Interviewer: What chemical problem does this site pose?

Designer: The target, a lipocalin family protein from Bacteroides, presents loops rich in aromatic side chains, interspersed with lysine, arginine and serine. A binder has to cover greasy rings while accommodating the polar groups beside them.

Interviewer: The target sequence is: MSKFWAIKDDVQTVPYVDLERYMGLWYEIASYPKWFEKGLTDVSAYYAIDGNSVNVINSGYKNGKLKRAKGRAAVVEGWGNARLKVSFFRPFYGKYWVVDLAPDYSWAVVSHPRRSSLWILCRTKTMDEACYESILNRLASNGFDTSLLVRMHHSL

And the starting helical minibinder is: EETEEEIVQIISILLEQDDLETVRASAKILVKLVRKRGISERLFKRLIVLAFRGNGYNNINFEEFMKTPYAKILLEAFKENQ

The two are predicted to dock like this:
């Protein structure tokens, strides 16, 4: 049995993220299932710069009720803003690595360096399917198992 | 129920850390929260398993999980904190 905690296959991030352009509202298009998203629809994330940090508000609906989680993120220095640490419960931080990004910042792909987490985000609730397929093809070429992605349901 | 959700989320984050010393320090803090909320060792073990499987490690069985340094660190912190 392989030791999953010892995997050192590093994920490559984009060389640069304009942090101000990255801020604002992102809708989740698809993700690897996570316990904290179980049963959620209409999942979104809102980011806003606050001094040297980023405020994070993740939102979704479960059984018709709005669920929100507030957190903070910090940029890891030296990676062109493409690697962040995000915390919803201090002092615990998760890794947030931007691995693909539209030139116009209309969509983004975020992962954990072990490929254990994956989110496809868009400024709109829907994404052009040809664009989505192109993202999946690049992810697959970079060692991600795209068959594990589950599409998020958004009310339009 | 919301306390259990928070604990599972925290454990999920710890399982993704590369640095076991960070995991050890964080486990001590987590266990203080767990014990303050009156969560038994049996329930804590169940929450660890939920976090592990919810992080996409569905193909590893419980026996293999118990051999990991993460499981050892979390459970030892629980026992040490009383």
């Amino acid at each position: 049995m392989s030791k999953f905690w010892a995997i050192k296959d590093d994920v490559q991030t984009v060389p640069y993220v304009d942090l101000e352009r990255y801020m604002g509202l992102w809708y989740e298009i698809a993700s690897y299932p996570k316990w904290f998203e179980k049963g959620l629809t209409d999942v979104s994330a809102y980011y806003a710069i606050d001094g040297n940090s980023v405020n994070v508000i993740n939102s979704g609906y479960k059984n018709g009720k709005l669920k929100r989680a507030k957190g903070r993120a910090a940029v890891v220095e030296g990676w062109g803003n493409a690697r962040l640490k995000v915390s919803f419960f201090r002092p615990f931080y998760g890794k947030y690595w931007v691995v693909d990004l539209a030139p116009d910042y209309s969509w983004a792909v975020v992962s954990h360096p072990r490929r254990s987490s994956l989110w496809i985000l868009c400024r709109t609730k829907t994404m052009d399917e040809a664009c989505y397929e192109s993202i999946l093809n690049r992810l697959a070429s970079n060692g991600f198992d795209t068959s594990l992605l589950v599409r998020m349901h958004h009310s339009l | 129920e919301e306390t259990e959700e928070e604990i599972v989320q925290i454990i999920s984050i710890l399982l993704e850390q590369d640095d076991l010393e960070t995991v050890r320090a964080s486990a001590k803090i987590l266990v203080k929260l767990v014990r303050k909320r009156g969560i038994s060792e049996r329930l804590f073990k169940r929450l660890i398993v939920l976090a592990f499987r919810g992080n996409g490690y569905n193909n590893i069985n419980f026996e293999e999980f118990m051999k990991t340094p993460y499981a050892k660190i979390l459970l030892e912190a629980f026992k040490e904190n009383q």

What kind of evidence do we have?

Designer: Every structure is computed, and every judgment of binding is drawn from those models, with nothing measured. Each design is compared with the parent sequence, the best one so far.

Interviewer: What does the binder change P69S do?

Designer: It ranks worse. P69, in helix 5, rests against the target's W5, and with serine the complex cannot be modelled reliably. Proline may supply both a nonpolar surface and useful rigidity, so it stays.

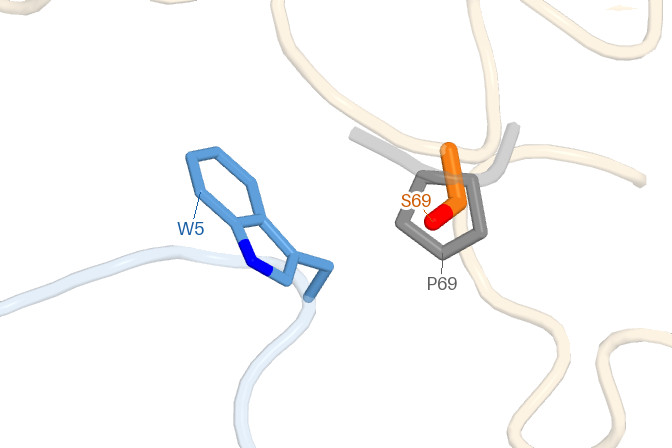
P69S beside target W5, with the old side chain gray, the new one orange and target residues blue. Only one of the repeated predictions is pictured each time, with dashes for its possible hydrogen bonds; the discussion ignores those that don't recur across predictions.

Interviewer: How about E5Q?

Designer: Predicted affinity rises, and Q5 is kept. In helix 1, glutamate lies against target W35, whereas glutamine only grazes W35, F36 and K62. Elsewhere, binder N55 gains a hydrogen bond to target K34. Removing a charge beside aromatic rings may help.

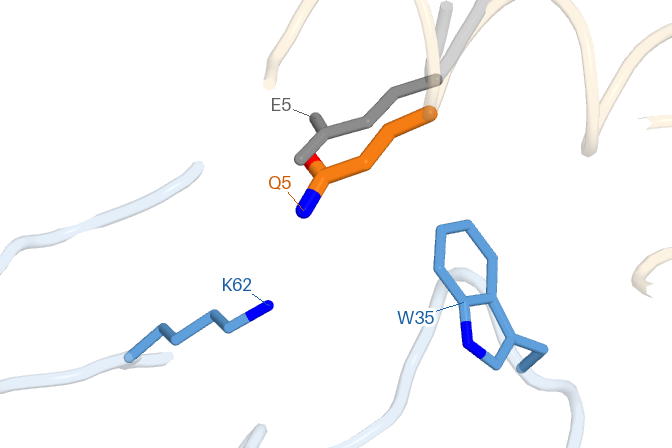
E5Q with target W35 and K62.

Interviewer: And E2S together with E16I?

Designer: That design is a far poorer predicted binder. In the parent's helix 1, E2 forms a salt bridge with target K67, while E16 pairs with target K34 and hydrogen-bonds to H112, S116 and S117. The new side chains cannot form salt bridges, but with no trustworthy pose, I cannot divide the blame.

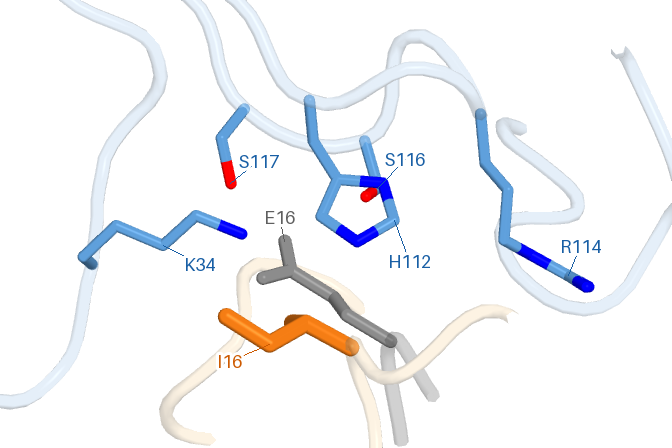
E16I with target K34, H112, R114, S116 and S117.

Interviewer: What happens with I10V?

Designer: It is predicted to weaken binding. I10, in helix 1, nestles against target F89 and F92. The valine design has no dependable placement; being a carbon shorter, valine may fill that space less well.

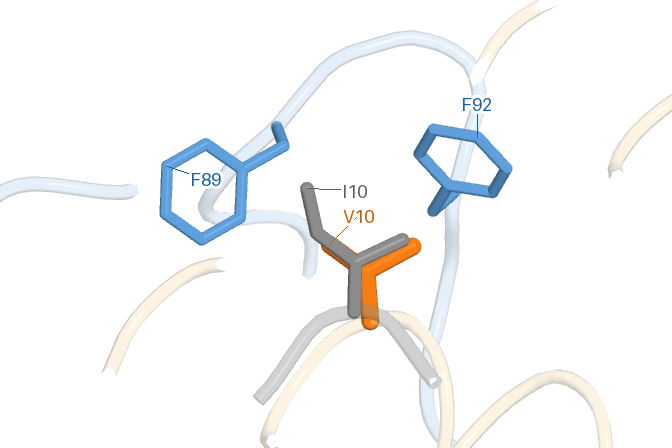
I10V with target F89 and F92.

Interviewer: What about Y70E?

Designer: Predicted affinity falls sharply, leaving the pose uncertain. Y70, in helix 5, covers target W5 and hydrogen-bonds to R114. Glutamate could in principle pair with the arginine, but offers no ring for the tryptophan, which may matter in this parent.

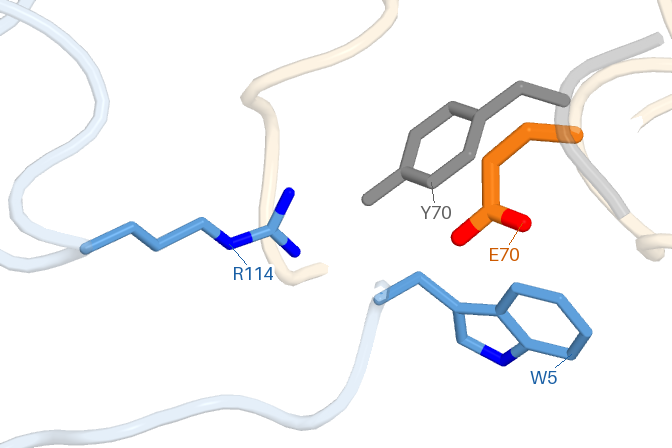
Y70E laid onto the earlier pose, with target W5 and R114.

Interviewer: How does S12Y fare?

Designer: It is predicted to boost binding and joins the parent sequence. Serine in helix 1 scarcely reaches target F36. Tyrosine lies against K34 and F36 and hydrogen-bonds to K34 and the backbone of S116, so a ring with a polar tip seems to suit this mixed patch. The binder also repositions, bringing its I60 and F65 against target W5.

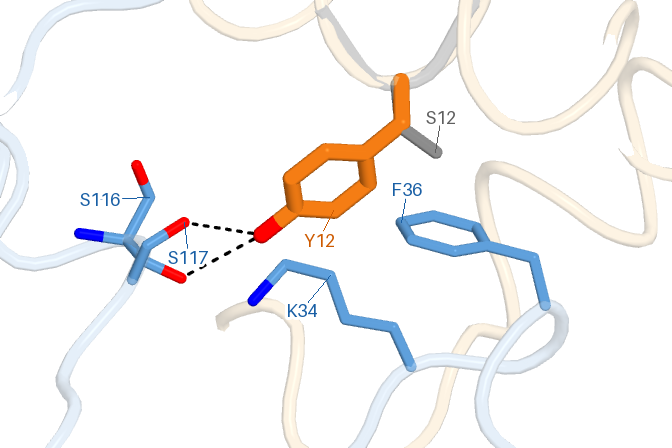
S12Y with target K34, F36, S116 and S117.

Interviewer: What of S26Y, G54D and I60K together?

Designer: They make a better predicted binder, and all three carry forward. In helix 2, Y26 keeps serine's contact with target F92 and adds hydrogen bonds to the backbone of P91 and Y93. In helix 3, where glycine only brushes the target, D54 settles against K34 and W35, hydrogen-bonding to both. The loop residue at 60 lets go of target W5. The pose moves too, and no single change can claim the gain.

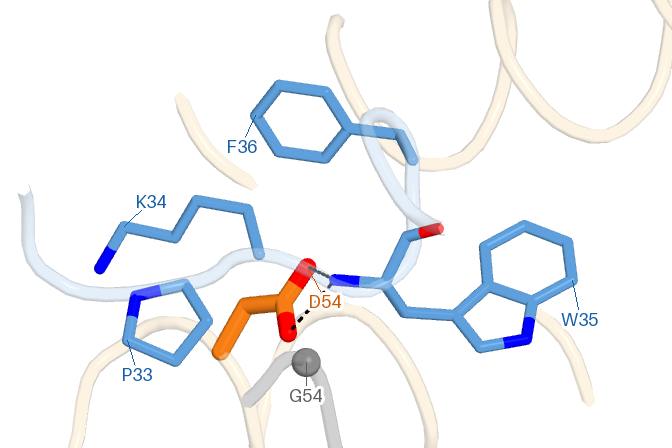
G54D with target P33, K34, W35 and F36.

Interviewer: And Y26L?

Designer: This ranks worse. Leucine touches target P91 and F92 but has no hydroxyl for the backbone hydrogen bonds, and binder Q17 loses its bond to the target's Y93 backbone. Nonpolar contact alone appears insufficient here.

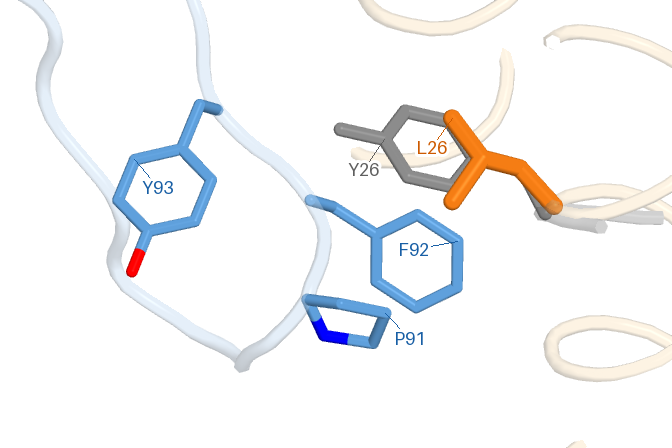
Y26L with target P91, F92 and Y93.

Interviewer: What do I13N, E16L and F52Y do?

Designer: Together they are predicted to strengthen binding, so the parent takes all three. Position 13, in helix 1, moves from target F92 to Y93. L16 trades glutamate's hydrogen bonds for broad contact with target W5, H112, R114 and S116, while position 52, in helix 3, leaves target F4. Leucine's wider coverage could contribute, though it is not isolated. Evidently position 16 need not be charged.

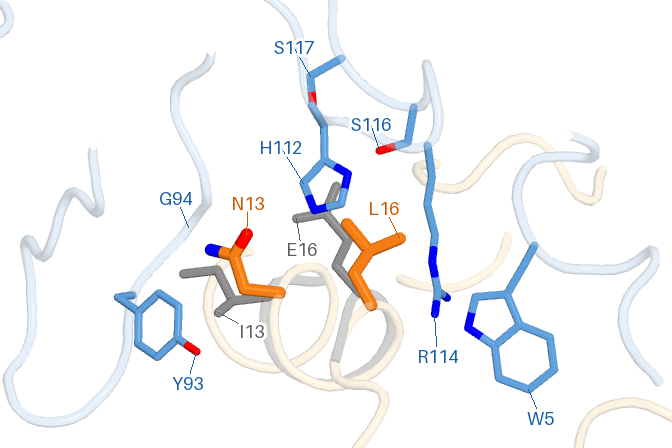
E16L and I13N with target W5, Y93, G94, H112, R114, S116 and S117.

Interviewer: Suppose we combine Y12I, N13L and L16E?

Designer: The combination ranks far worse. I12 retains target F36 but loses K34 and the hydrogen bonds to S116 and S117. E16 bonds to target S116 but no longer covers W5 or R114. L13 adds contact with target F92, which apparently cannot offset the losses at 12 and 16.

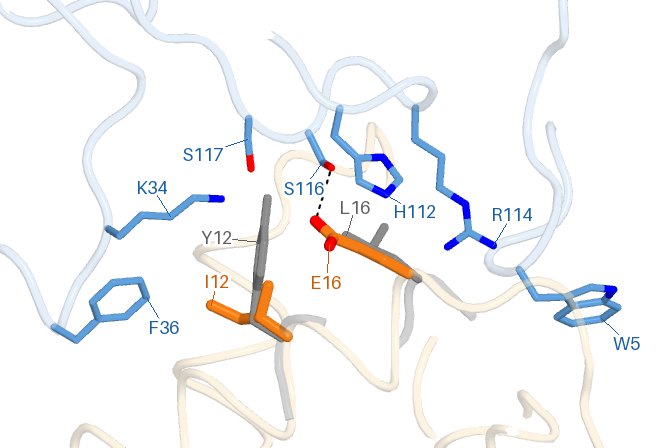
L16E and Y12I with target W5, K34, F36, H112, R114, S116 and S117.

Interviewer: And N13W with Y57M?

Designer: Predicted affinity falls. W13 spreads beyond target Y93 to F88, F92 and G94. However, the binder's loop residue Y57 lies on target F4 and W5 and hydrogen-bonds to their backbone, whereas M57 ends up at target L148 in a shifted pose. Either the added bulk or the lost anchor could be responsible.

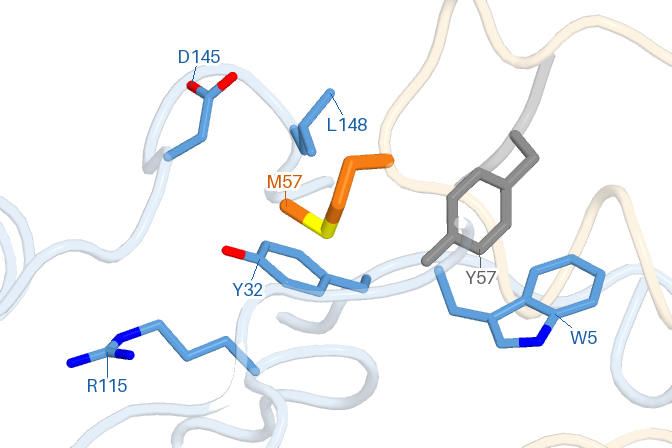
Y57M with target W5, Y32, R115, D145 and L148, the old binder laid onto the new pose.

Interviewer: How do Q9M and Q17Y fare?

Designer: The design ranks better, and both are retained. In helix 1, M9 reaches target F88 as well as F36, which glutamine already touches. In the following loop, Q17 hydrogen-bonds to target Y93, while Y17 bonds to its backbone and also rests against it. Both plausibly give the target's rings more nonpolar surface to meet.

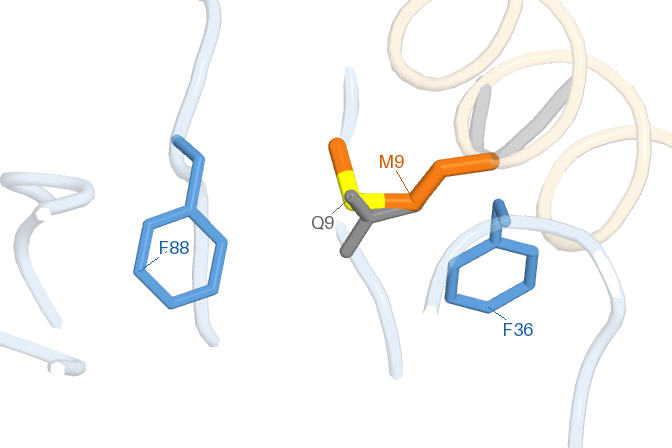
Q9M with target F36 and F88.

Interviewer: What about L30Y and Y57L?

Designer: They are predicted to diminish binding greatly, and no convincing pose emerges. In the parent, L30 in helix 2 meets target F92, and Y57 meets F4 and W5. Tyrosine might crowd the first spot, or leucine cover the second poorly.

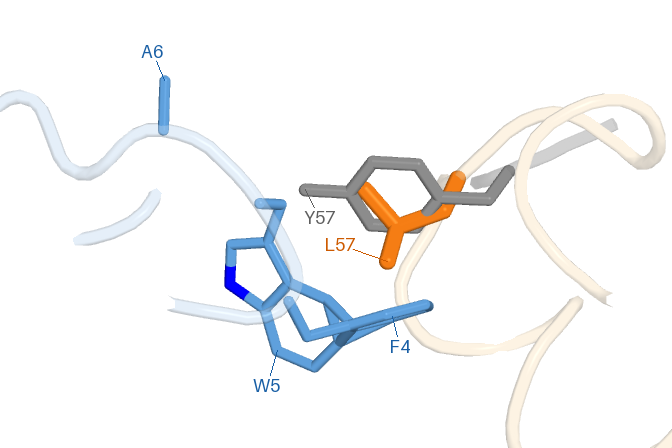
Y57L laid onto the earlier pose, with target F4, W5 and A6.

Interviewer: And L33F?

Designer: Predicted affinity is about the same, so leucine stays. Either side chain in helix 2 touches target F89. The ring finds no new partner, and binder Y57 and P69 lose contact with target W5 and M1, respectively.

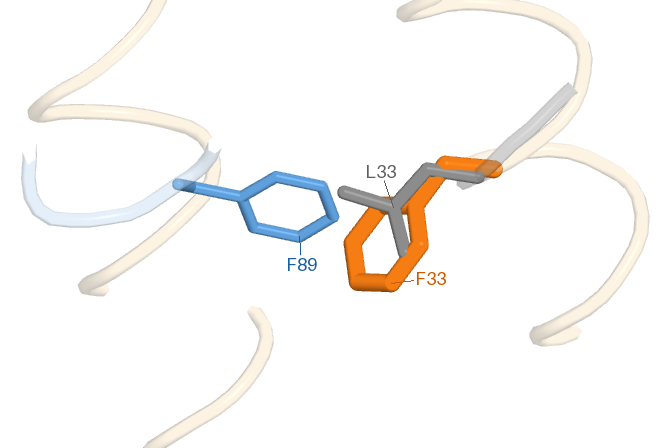
L33F with target F89.

Interviewer: What happens when L15I accompanies Y70E?

Designer: This is a better predicted binder, and it becomes the parent sequence. L15, in helix 1, touches target W5, but neither new residue holds a steady contact. Y70 by now only skims target R114, which may explain why glutamate is tolerated this time. Elsewhere, binder L14 gains target F92, Y26 gains Y93, and N55 hydrogen-bonds to S116, while binder Y12 and L16 lose some contacts around S116. The contacts don't clearly explain the improvement.

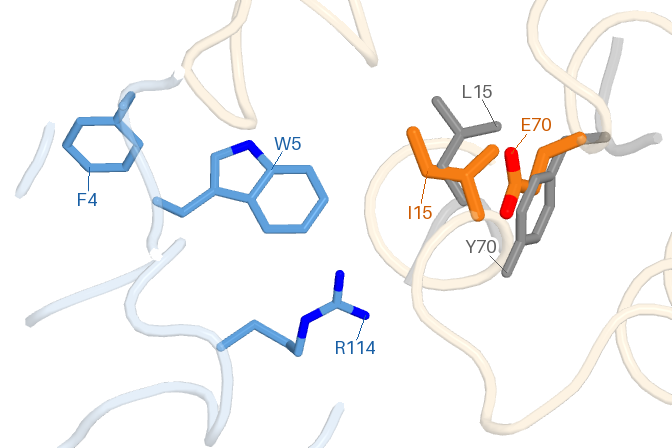
Y70E and L15I with target F4, W5 and R114.

Interviewer: What does Y26L do in this parent?

Designer: It ranks far worse. Tyrosine spans target P91, F92 and Y93, whereas leucine lands at W35 as the binder shifts. The salt bridge from binder E2 to target K67 and the bond from binder N55 to target S116 disappear. Y26 seems to help hold the whole orientation.

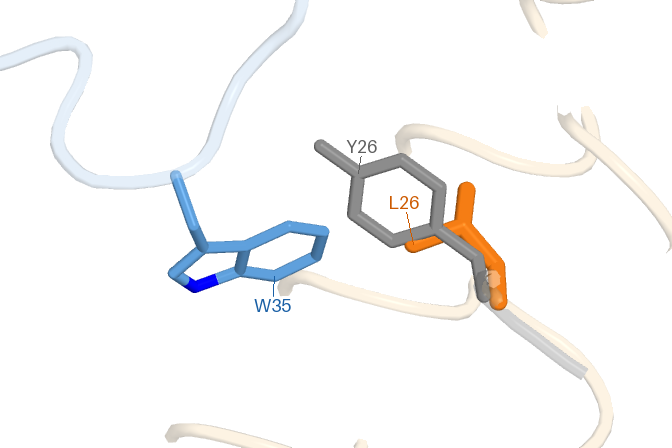
Y26L with target W35, the old binder laid onto the new pose.

Interviewer: And Y26F paired with Y57R?

Designer: Predicted affinity falls steeply, and the placement is unreliable. F26 keeps a ring for target P91, F92 and Y93 but lacks the hydroxyl, while R57 replaces the ring that meets target W5 with a flexible, charged chain. The pairing cannot show whether the hydroxyl itself matters.

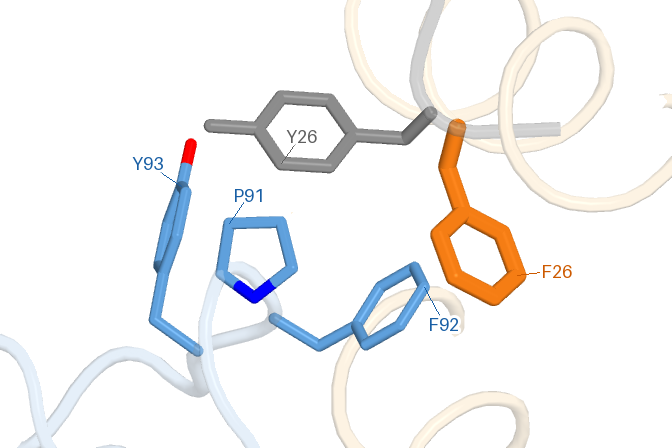
Y26F laid onto the earlier pose, with target P91, F92 and Y93.

Interviewer: How about E1K with Y26M?

Designer: The result is a poorer predicted binder. At the binder's tip, E1 forms a salt bridge with target K62, which lysine cannot do. M26 keeps target P91 and F92 but misses Y93. Either loss could contribute.

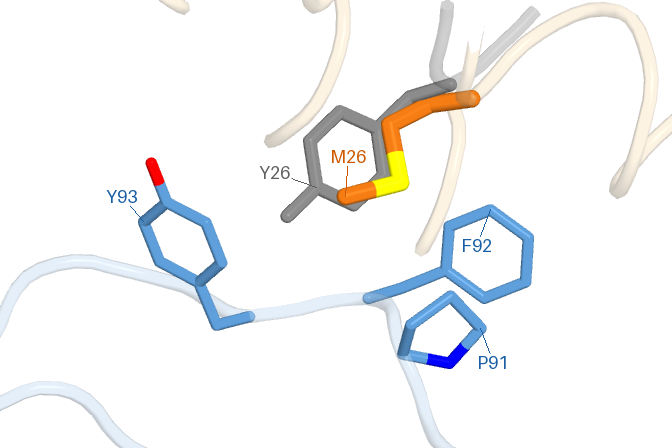
Y26M with target P91, F92 and Y93.

Interviewer: Which design comes out best overall?

Designer: The one accumulating E5Q, Q9M, S12Y, I13N, L15I, E16L, Q17Y, S26Y, F52Y, G54D, I60K and Y70E. It ranks far better than the start, with a confidently modelled interface.

Its sequence is: EETEQEIVMIIYNLILYDDLETVRAYAKILVKLVRKRGISERLFKRLIVLAYRDNGYNNKNFEEFMKTPEAKILLEAFKENQ

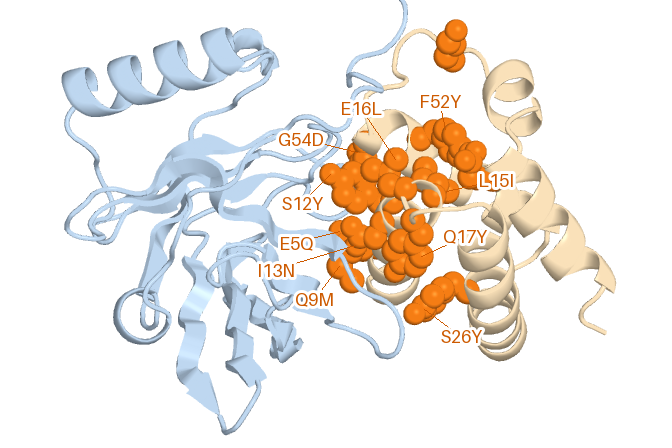
The final complex, with the target pale blue, the binder pale orange and side chains differing from the start as orange spheres.

Interviewer: So what does this target want from a binder?

Designer: The predictions favor nonpolar side chains over its rings: binder V8 and M9 at target F36, and binder I10, L14, I29, L30 and L33 around target F89 and F92. They favor tyrosines where rings adjoin polar groups: binder Y12 at target K34, F36 and S116, binder Y17 and Y26 at target Y93, and binder Y57 at target W5, which binder L16 also covers. The preferred design has neutral Q5 and hydrogen-bonding D54 beside target W35, while its acidic E1, E2 and D18 meet target K62, K67 and K95.

The predictions discourage shortening binder I10 or replacing Y26. Designs that replace Y12 or Y57, or remove the acids at 1 or 2, also rank worse, though always alongside other changes. And as Y70E suggests, a change needs judging afresh when the pose around it moves.